The starting design is a 64-residue minibinder with three helices, modelled against the strands and loops of transcription elongation factor GreA. All structures and outcomes here come from computed predictions of the interface, not from measurements.

Target sequence: MAEEEKAVLLTQAAYDKLKEELAWREGDYRDEITERIATARAEGDLSENGGYQAAREEQGKNEGRINELTVKLRNAKILKAPPKGKVGNGSLVTLELAGKEVQYVLGARDIAVATDYEVISPESPIGAAIMGAKAGSTVTYKTPTGREISVTIKEAKPLK

Starting binder: PPPPAFSAEDLREEYGFDDPADIAAIRYLLLQYIPGEPLSPSVERRKPVFDRFLDRMEARAAAQ

Folding the sequences together gives this model.
């Protein structure tokens, strides 16, 4: 593989959770799936379409996820705390959107594994519009249907 | 942590959307869509539903 891999920016908590998932998928879960396959084979034709095929499908999904996690964790970098009062990667932002106060974490989707806040991507229209903005400012973003929406940044602070 | 804004319950109770597929499309188009990525046929068909949500959202904000 000659293609350069991009760094994945994770909180420490998200990194730890993904590492824990990888260990489980490479260990106990892989063993559980292998046992399901063996059991389905021993049952013969009566279980052939259901149990065996389901176990093989789950095996493929598990191995694919293992590969994904292995690459992701190898290339991961731990986010530095963003400054208070300015939106950046790893910020917990409080926004006013259409008269509603809302809170999101700005960052890669994988950060959601370790936080109860909803995570929005810096690449999404709203994430891109608020990136770098100061608390107190108002920005607009364009929906996929072409409508513009105003968003006010009420607060920005590091996610802990 | 506070509940997420524009949750499925919020869209049902405050904005009057009942169809789970409509609600999913609204949330995706509002919060998760990344420019340049193709929309599923289900979401593509629901662009008018999303615009109805935006109309209702703006109407509620104007009433305050």
């Amino acid at each position: 593989m000659a293609e350069e891999e991009k760094a994945v920016l994770l909180t420490q908590a998200a990194y730890d959770k993904l590492k824990e998932e990888l260990a489980w998928r490479e260990g106990d879960y892989r063993d559980e799936i292998t046992e399901r396959i063996a059991t389905a084979r021993a049952e013969g034709d009566l279980s052939e379409n259901g149990g065996y095929q389901a176990a093989r499908e789950e095996q493929g999904k598990n191995e694919g996820r293992i590969n994904e996690l292995t690459v992701k964790l190898r290339n991961a970098k731990i986010l530095k705390a963003p400054p208070k009062g300015k939106v950046g990667n790893g910020s917990l932002v409080t926004l006013e959107l259409a008269g509603k106060e809302v809170q999101y974490v700005l960052g890669a989707r994988d950060i959601a594994v370790a936080t109860d806040y909803e995570v929005i991507s810096p690449e999404s229209p709203i994430g891109a519009a608020i990136m770098g903005a100061k608390a107190g400012s108002t920005v607009t973003y364009k929906t996929p249907t072409g409508r513009e929406i105003s968003v006010t940044i009420k607060e920005a602070k590091p996610l802990k | 942590p506070p509940p997420p804004a524009f949750s499925a319950e919020d869209l049902r109770e405050e904005y009057g959307f009942d169809d789970p597929a409509d609600i999913a499309a609204i949330r995706y188009l509002l919060l998760q869509y990344i420019p340049g990525e193709p929309l599923s046929p289900s979401v593509e068909r629901r662009k008018p539903v999303f615009d109805r949500f935006l109309d209702r959202m703006e109407a509620r904000a104007a009433a305050q």

The binder's N-terminal loop runs past target Y117 and V102, and helix 1 offers acidic side chains to target K100. Helix 2 and the following loop cover target Y104, P125 and P144, while helix 3 lies along target T143, T145, R147 and I149 and reaches A98.

## D10E/L54Y

Binder D10, in helix 1, forms a salt bridge with target K100, and binder L54, in helix 3, rests against target R147 and I149. With D10E/L54Y in place, predicted binding stays level. Glutamate keeps the bridge, and tyrosine keeps the packing while adding a hydrogen bond to target Y141, for no evident net gain.

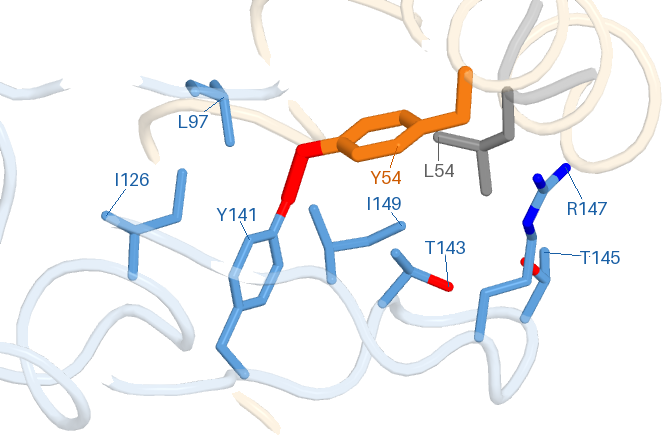
L54Y near target Y141, R147 and I149, with the old side chain gray, the new one orange and target residues blue. Only one of the repeated predictions is pictured each time, with dashes for its possible hydrogen bonds; the text counts only contacts that most of the models share.

## K47G/L54Y

The same tyrosine now comes with glycine at binder K47, a helix 3 residue that contacts target T145. In this binder, K47G/L54Y is predicted to impair binding, and no reliable pose emerges. Since L54Y is tolerated alongside D10E, suspicion falls on glycine, which removes a side chain and can loosen a helix, but it is not tested alone.

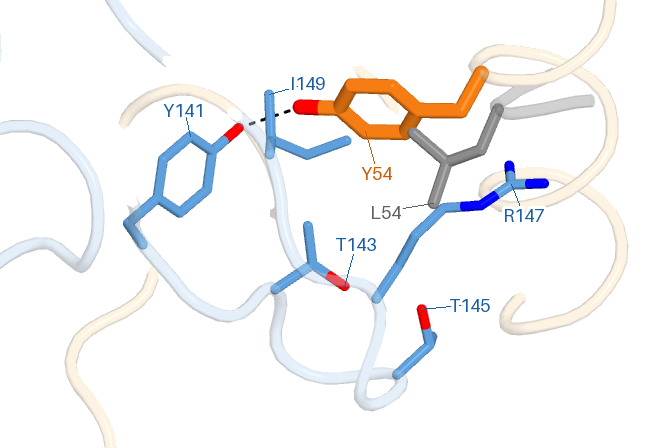
L54Y beside target Y141, T143, T145, R147 and I149.

## L30V

Binder L30, in helix 2, only grazes target I126, Y141 and I149. For L30V, computed binding is lower, and the binder's placement becomes uncertain. Valine is shorter and less suited to a helix, so either reach or helix stability may suffer.

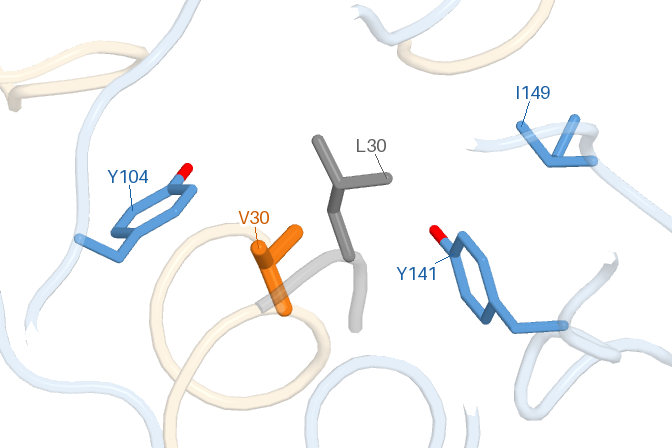
L30V with target Y104, Y141 and I149.

## Y33W/K47L

Binder Y33, in the loop after helix 2, lies against target P125 and P144, while binder K47 meets target T145. The Y33W/K47L variant is predicted to bind about as strongly as the running best. Both replacements keep those contacts, plausibly because tryptophan still offers the prolines an aromatic face and leucine mimics lysine's aliphatic stem.

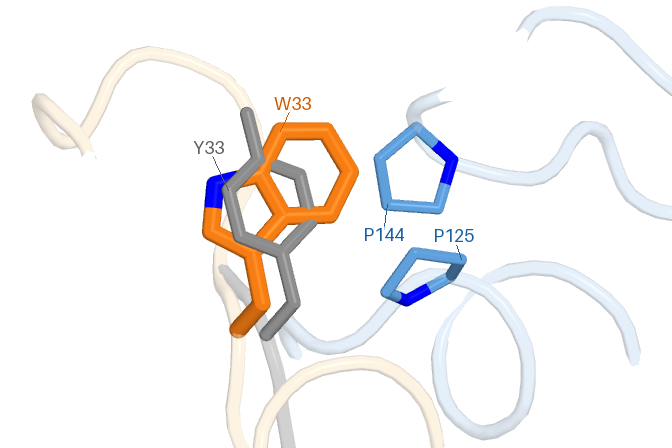
Y33W with target P125 and P144.

## L30Y/D51Q

This variant changes binder L30, lightly touching target I126, Y141 and I149, and binder D51, which sits in helix 3 and hydrogen-bonds to target T145. Predicted affinity for L30Y/D51Q is compromised. There is no dependable pose to inspect. Tyrosine might crowd the interface, or glutamine might disturb the hydrogen bond, and the pair cannot separate these possibilities.

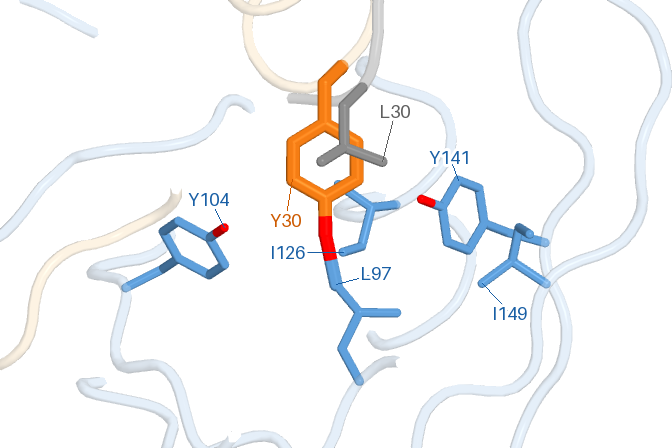
L30Y among target L97, Y104, I126, Y141 and I149.

## I34T

Binder I34 is a loop residue leaning on target E123. With I34T in place, modelled binding holds level. The smaller threonine hardly reaches that glutamate, while binder L30 settles against target I126. A large hydrophobic side chain seems unnecessary at this loop position.

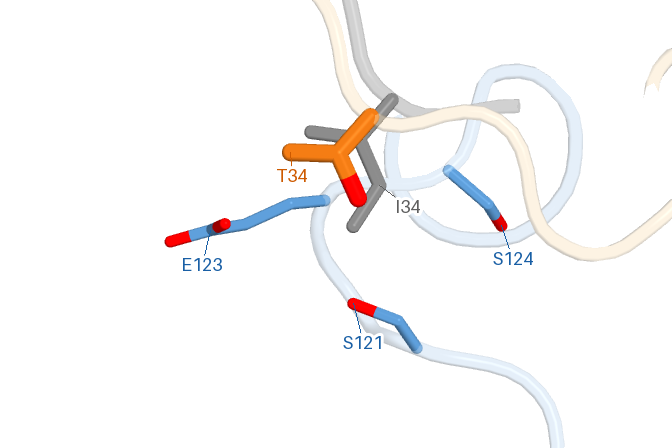
I34T near target S121, E123 and S124.

## D55S

Binder D55, in helix 3, forms a salt bridge with target R147. Introducing D55S has essentially no effect on predicted binding. Serine gives up the bridge and only brushes the arginine, perhaps at little cost because binder E58 offers another acidic partner.

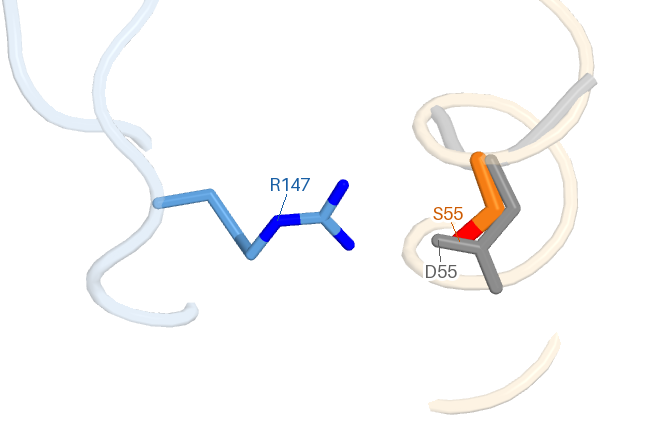
D55S with target R147.

## I34K

Binder I34, against target E123, now becomes positively charged. For I34K, computed binding is steady. Lysine retains the packing and adds a salt bridge to that glutamate, and binder L31 gains a backbone hydrogen bond to target S124. The new ion pair may only just repay the cost of shedding water.

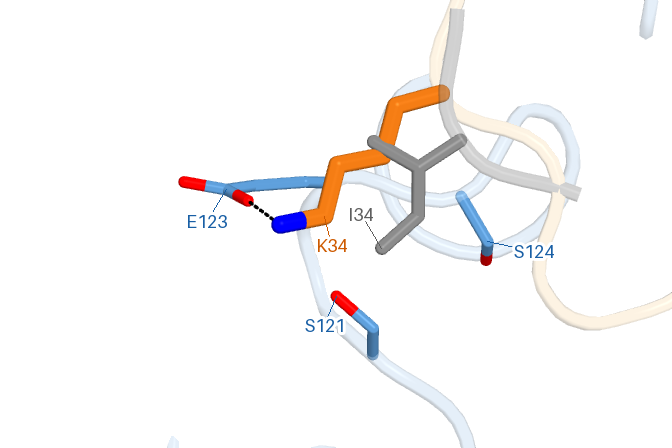
I34K alongside target S121, E123 and S124.

## E58S

Binder E58 is another helix 3 salt-bridge partner of target R147. The E58S variant is expected to bind about as strongly as the running best. Serine scarcely meets the arginine, while binder L30 gains packing against target I126 and Y141. Binder D55 and E58 each appear dispensable alone, though removing both is untested.

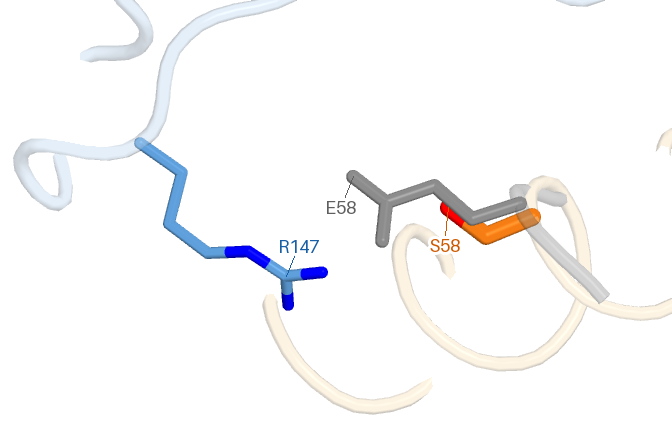
E58S with target R147.

## D10Y/K47L

These mutations remove the charges of binder D10, paired with target K100, and binder K47, beside target T145. Predicted affinity for D10Y/K47L is essentially unaltered. Tyrosine lies against the target lysine, and leucine keeps the threonine contact. The binder's N-terminal loop loses contact with target V102, Q103 and Y117, which might offset a local gain.

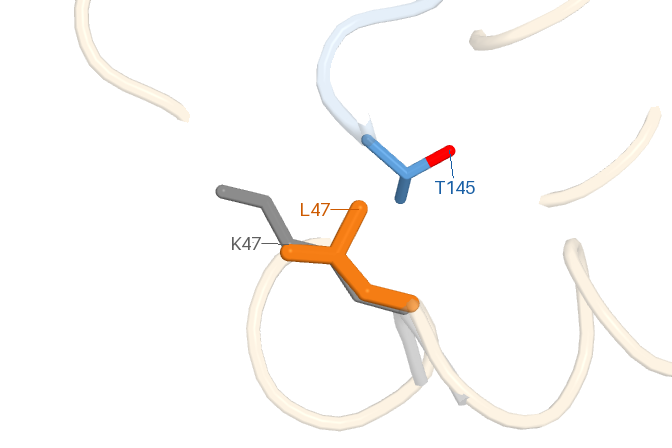
K47L next to target T145.

## A5L/D55L

Binder A5, in the N-terminal loop, touches target V102, and binder D55 pairs with target R147. Introducing A5L/D55L impairs predicted binding and leaves the pose unresolved. Losing the bridge is an unlikely explanation, given D55S. Added hydrophobic bulk at either site is more plausible.

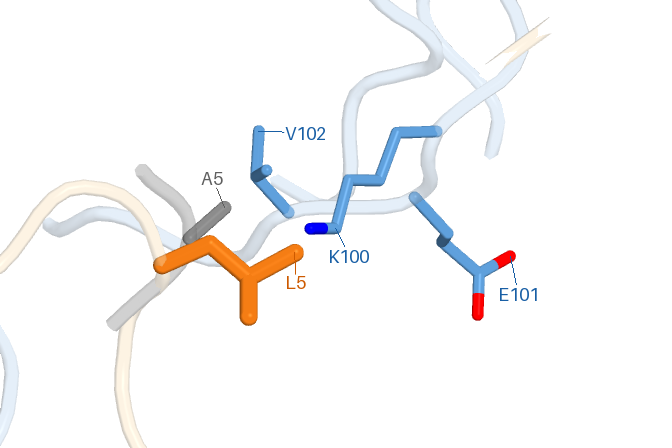
A5L near target K100, E101 and V102.

## P35L

Binder P35, in the loop after helix 2, sits against target P125. For P35L, computed binding is much lower, with no trustworthy placement of the binder. Proline restricts the backbone, so it probably both supplies a contact and shapes the loop that presents binder Y33 to the target.

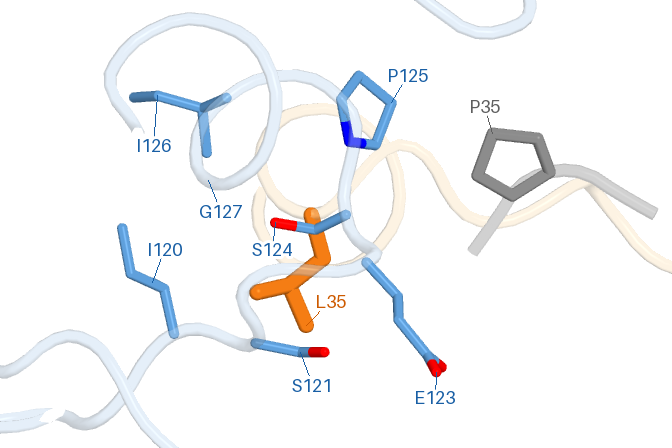
P35L laid onto the earlier design's pose, near target E123, S124, P125 and I126.

## D51Y/L54Q

In helix 3, binder D51 hydrogen-bonds to target T145, and binder L54 covers target R147 and I149. The D51Y/L54Q variant is predicted to bind less strongly than the running best. Its pose is too uncertain to read. Replacing a compact hydrogen-bond acceptor with a bulky ring could hurt, as could putting a polar amide against target I149.

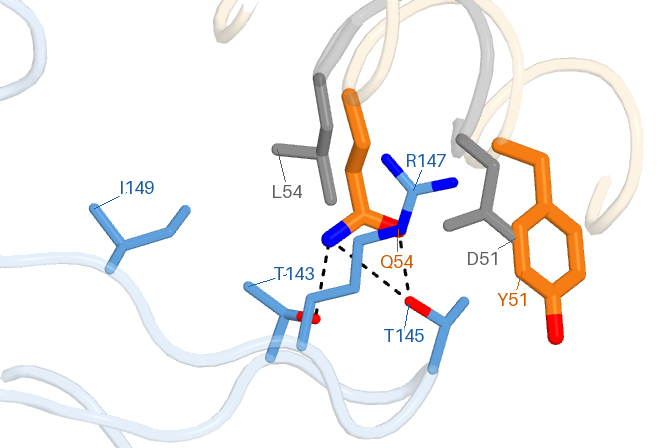
D51Y and L54Q with target T143, T145, R147 and I149.

## A61M

Binder A61, late in helix 3, contacts target A98. Modelled affinity for A61M is compromised. Methionine still touches the same alanine, so the contacts do not explain the loss.

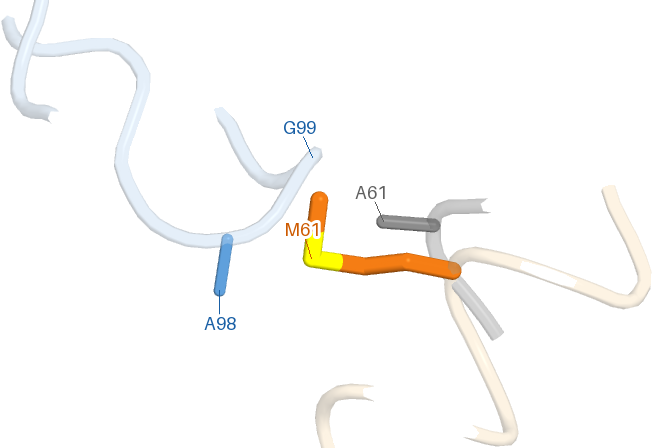
A61M beside target A98 and G99.

## D10Y

Binder D10, the salt-bridge partner of target K100, now changes alone. With D10Y in place, predicted binding rises, and this variant replaces the starting design as the running best. The ring lies against the lysine, plausibly covering its aliphatic stem. Binder F6 gains contact with target A98 as binder A61 loses it, and binder L30 gains a backbone hydrogen bond to target Y141. Comparison with D10Y/K47L suggests that K47L masks the benefit.

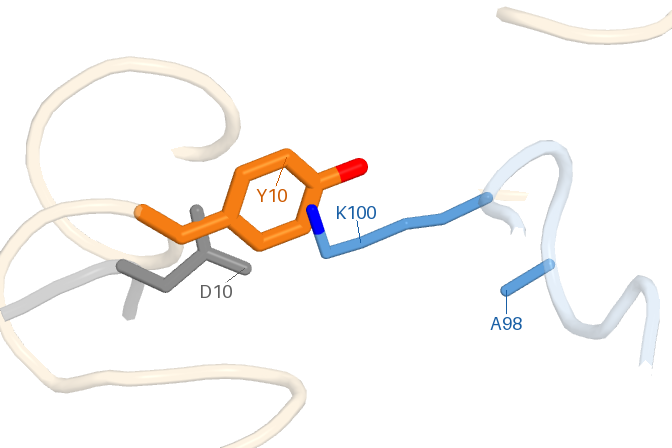
D10Y with target A98 and K100.

## Y10S

The new binder Y10, resting on target K100, is trimmed to serine. Introduced into the running best, Y10S impairs computed binding, so tyrosine stays. Serine barely reaches the lysine, and the newly gained contacts of binder F6 and L30 disappear. A salt bridge from binder E14 to target K100 does not make up the difference, which supports a role for the ring's packing.

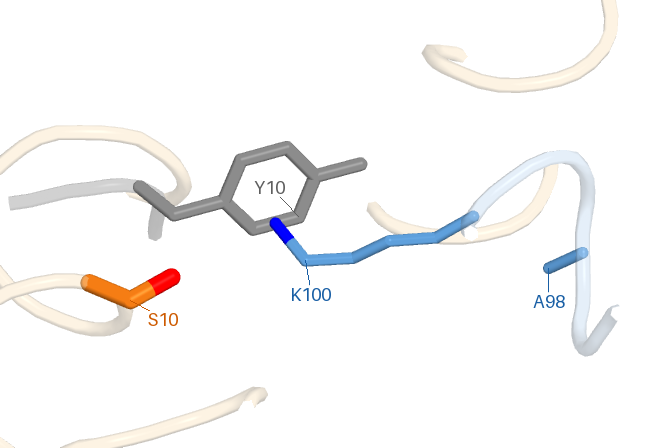
Y10S with target A98 and K100.

## F6V/Y33F

In the running best, binder F6 in the N-terminal loop touches target L97 and A98, and binder Y33 covers target P125 and P144. For F6V/Y33F, predicted binding is much higher, and both mutations are carried forward with D10Y.

Valine keeps the contact with target L97 and gains a backbone hydrogen bond to target Y104. The neighbouring contacts shift too: binder P3 takes over from P2 against target Y117, and binder P4 from A5 against target V102. Phenylalanine retains both proline contacts without the hydroxyl. A smaller, beta-branched residue may help the N-terminal loop lie along the target strand, but neither mutation is isolated, so the gain belongs to the pair.

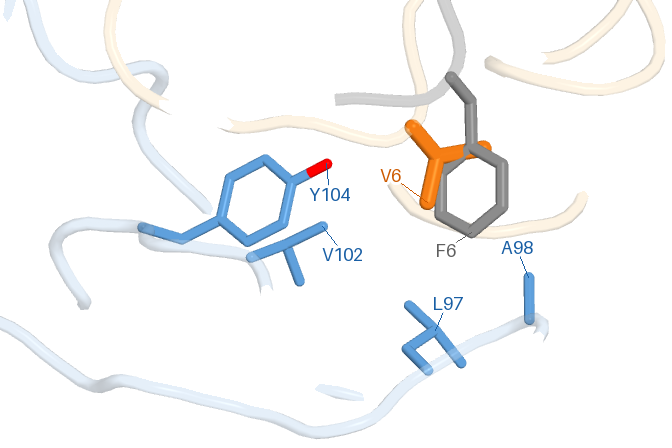
F6V among target L97, A98, V102 and Y104.

## L31P

Binder L31, near the end of helix 2, rests on target Y104. The L31P variant is predicted to bind about as strongly as the running best and is not kept. Proline preserves that contact, perhaps tolerated because the helix is ending. Binder Q32, I34 and E37 gain contacts with target R109, while binder A5 and V6 lose some of theirs, possibly an even trade.

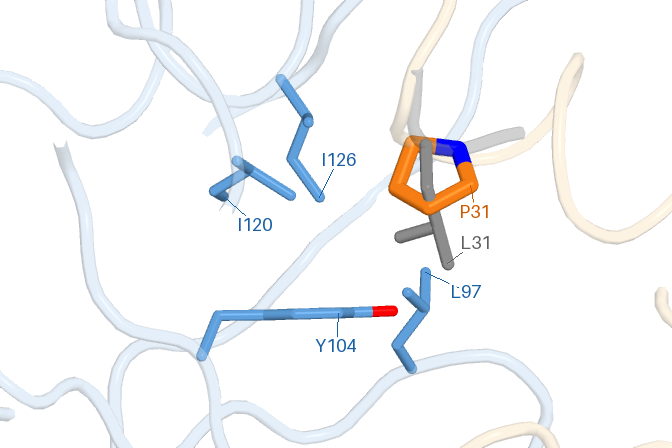
L31P with target L97, Y104, I120 and I126.

## F33W

Binder F33, against target P125 and P144, receives a larger ring system. Computed affinity for F33W is essentially unaltered, and phenylalanine stays. Tryptophan contacts the same prolines. Binder Q32 and E37 gain polar contacts with target R109, while binder L30 leaves target L97. A single aromatic ring seems sufficient here.

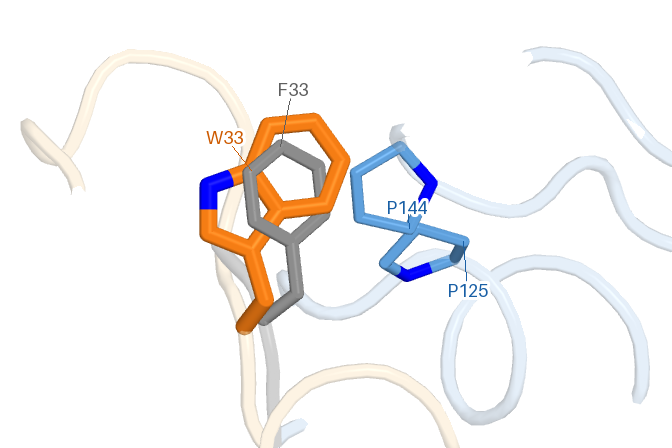
F33W with target P125 and P144.

## The final design

The overall best is D10Y/F6V/Y33F, predicted to bind far better than the starting design, with a confidently modelled interface.

Final binder: PPPPAVSAEYLREEYGFDDPADIAAIRYLLLQFIPGEPLSPSVERRKPVFDRFLDRMEARAAAQ

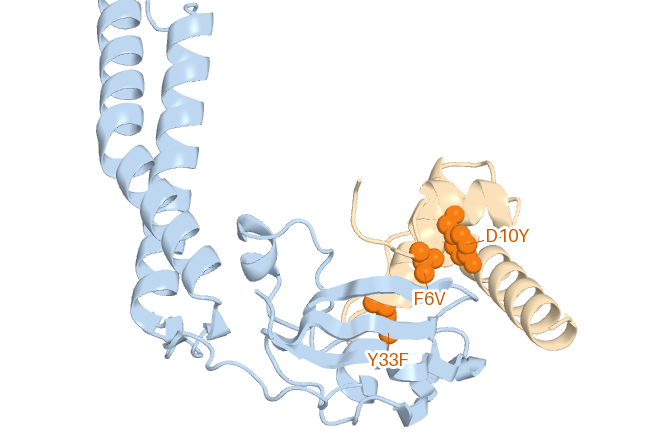
The final complex, with the target pale blue, the binder pale orange and the changed side chains V6, Y10 and F33 as orange spheres.

The predictions favor a binder whose N-terminal loop lies along target V102 to Y104, with backbone hydrogen bonds involving binder P4 and V6, although valine's benefit is seen only together with Y33F. At binder position 10 they favor tyrosine, which in the final model covers target K100 and hydrogen-bonds to the backbone of target A98 and G99. The target's P125 and P144 suit an aromatic residue at binder position 33, supported by proline at 35. Leucine is the best residue tried at binder position 30, despite its slight initial contacts.

On helix 3, the models support keeping binder D51 for its polar contacts with target T145 and R147, and a hydrophobic or aromatic residue at binder position 54 over target I149, though this evidence comes from paired mutations. Individual salt bridges from binder positions 34, 55 and 58 appear to add little.

Above all, the predictions argue against replacing binder P35 with leucine. They also disfavor valine at binder position 30, serine at 10 and methionine at 61, along with the combinations K47G/L54Y, L30Y/D51Q, A5L/D55L and D51Y/L54Q.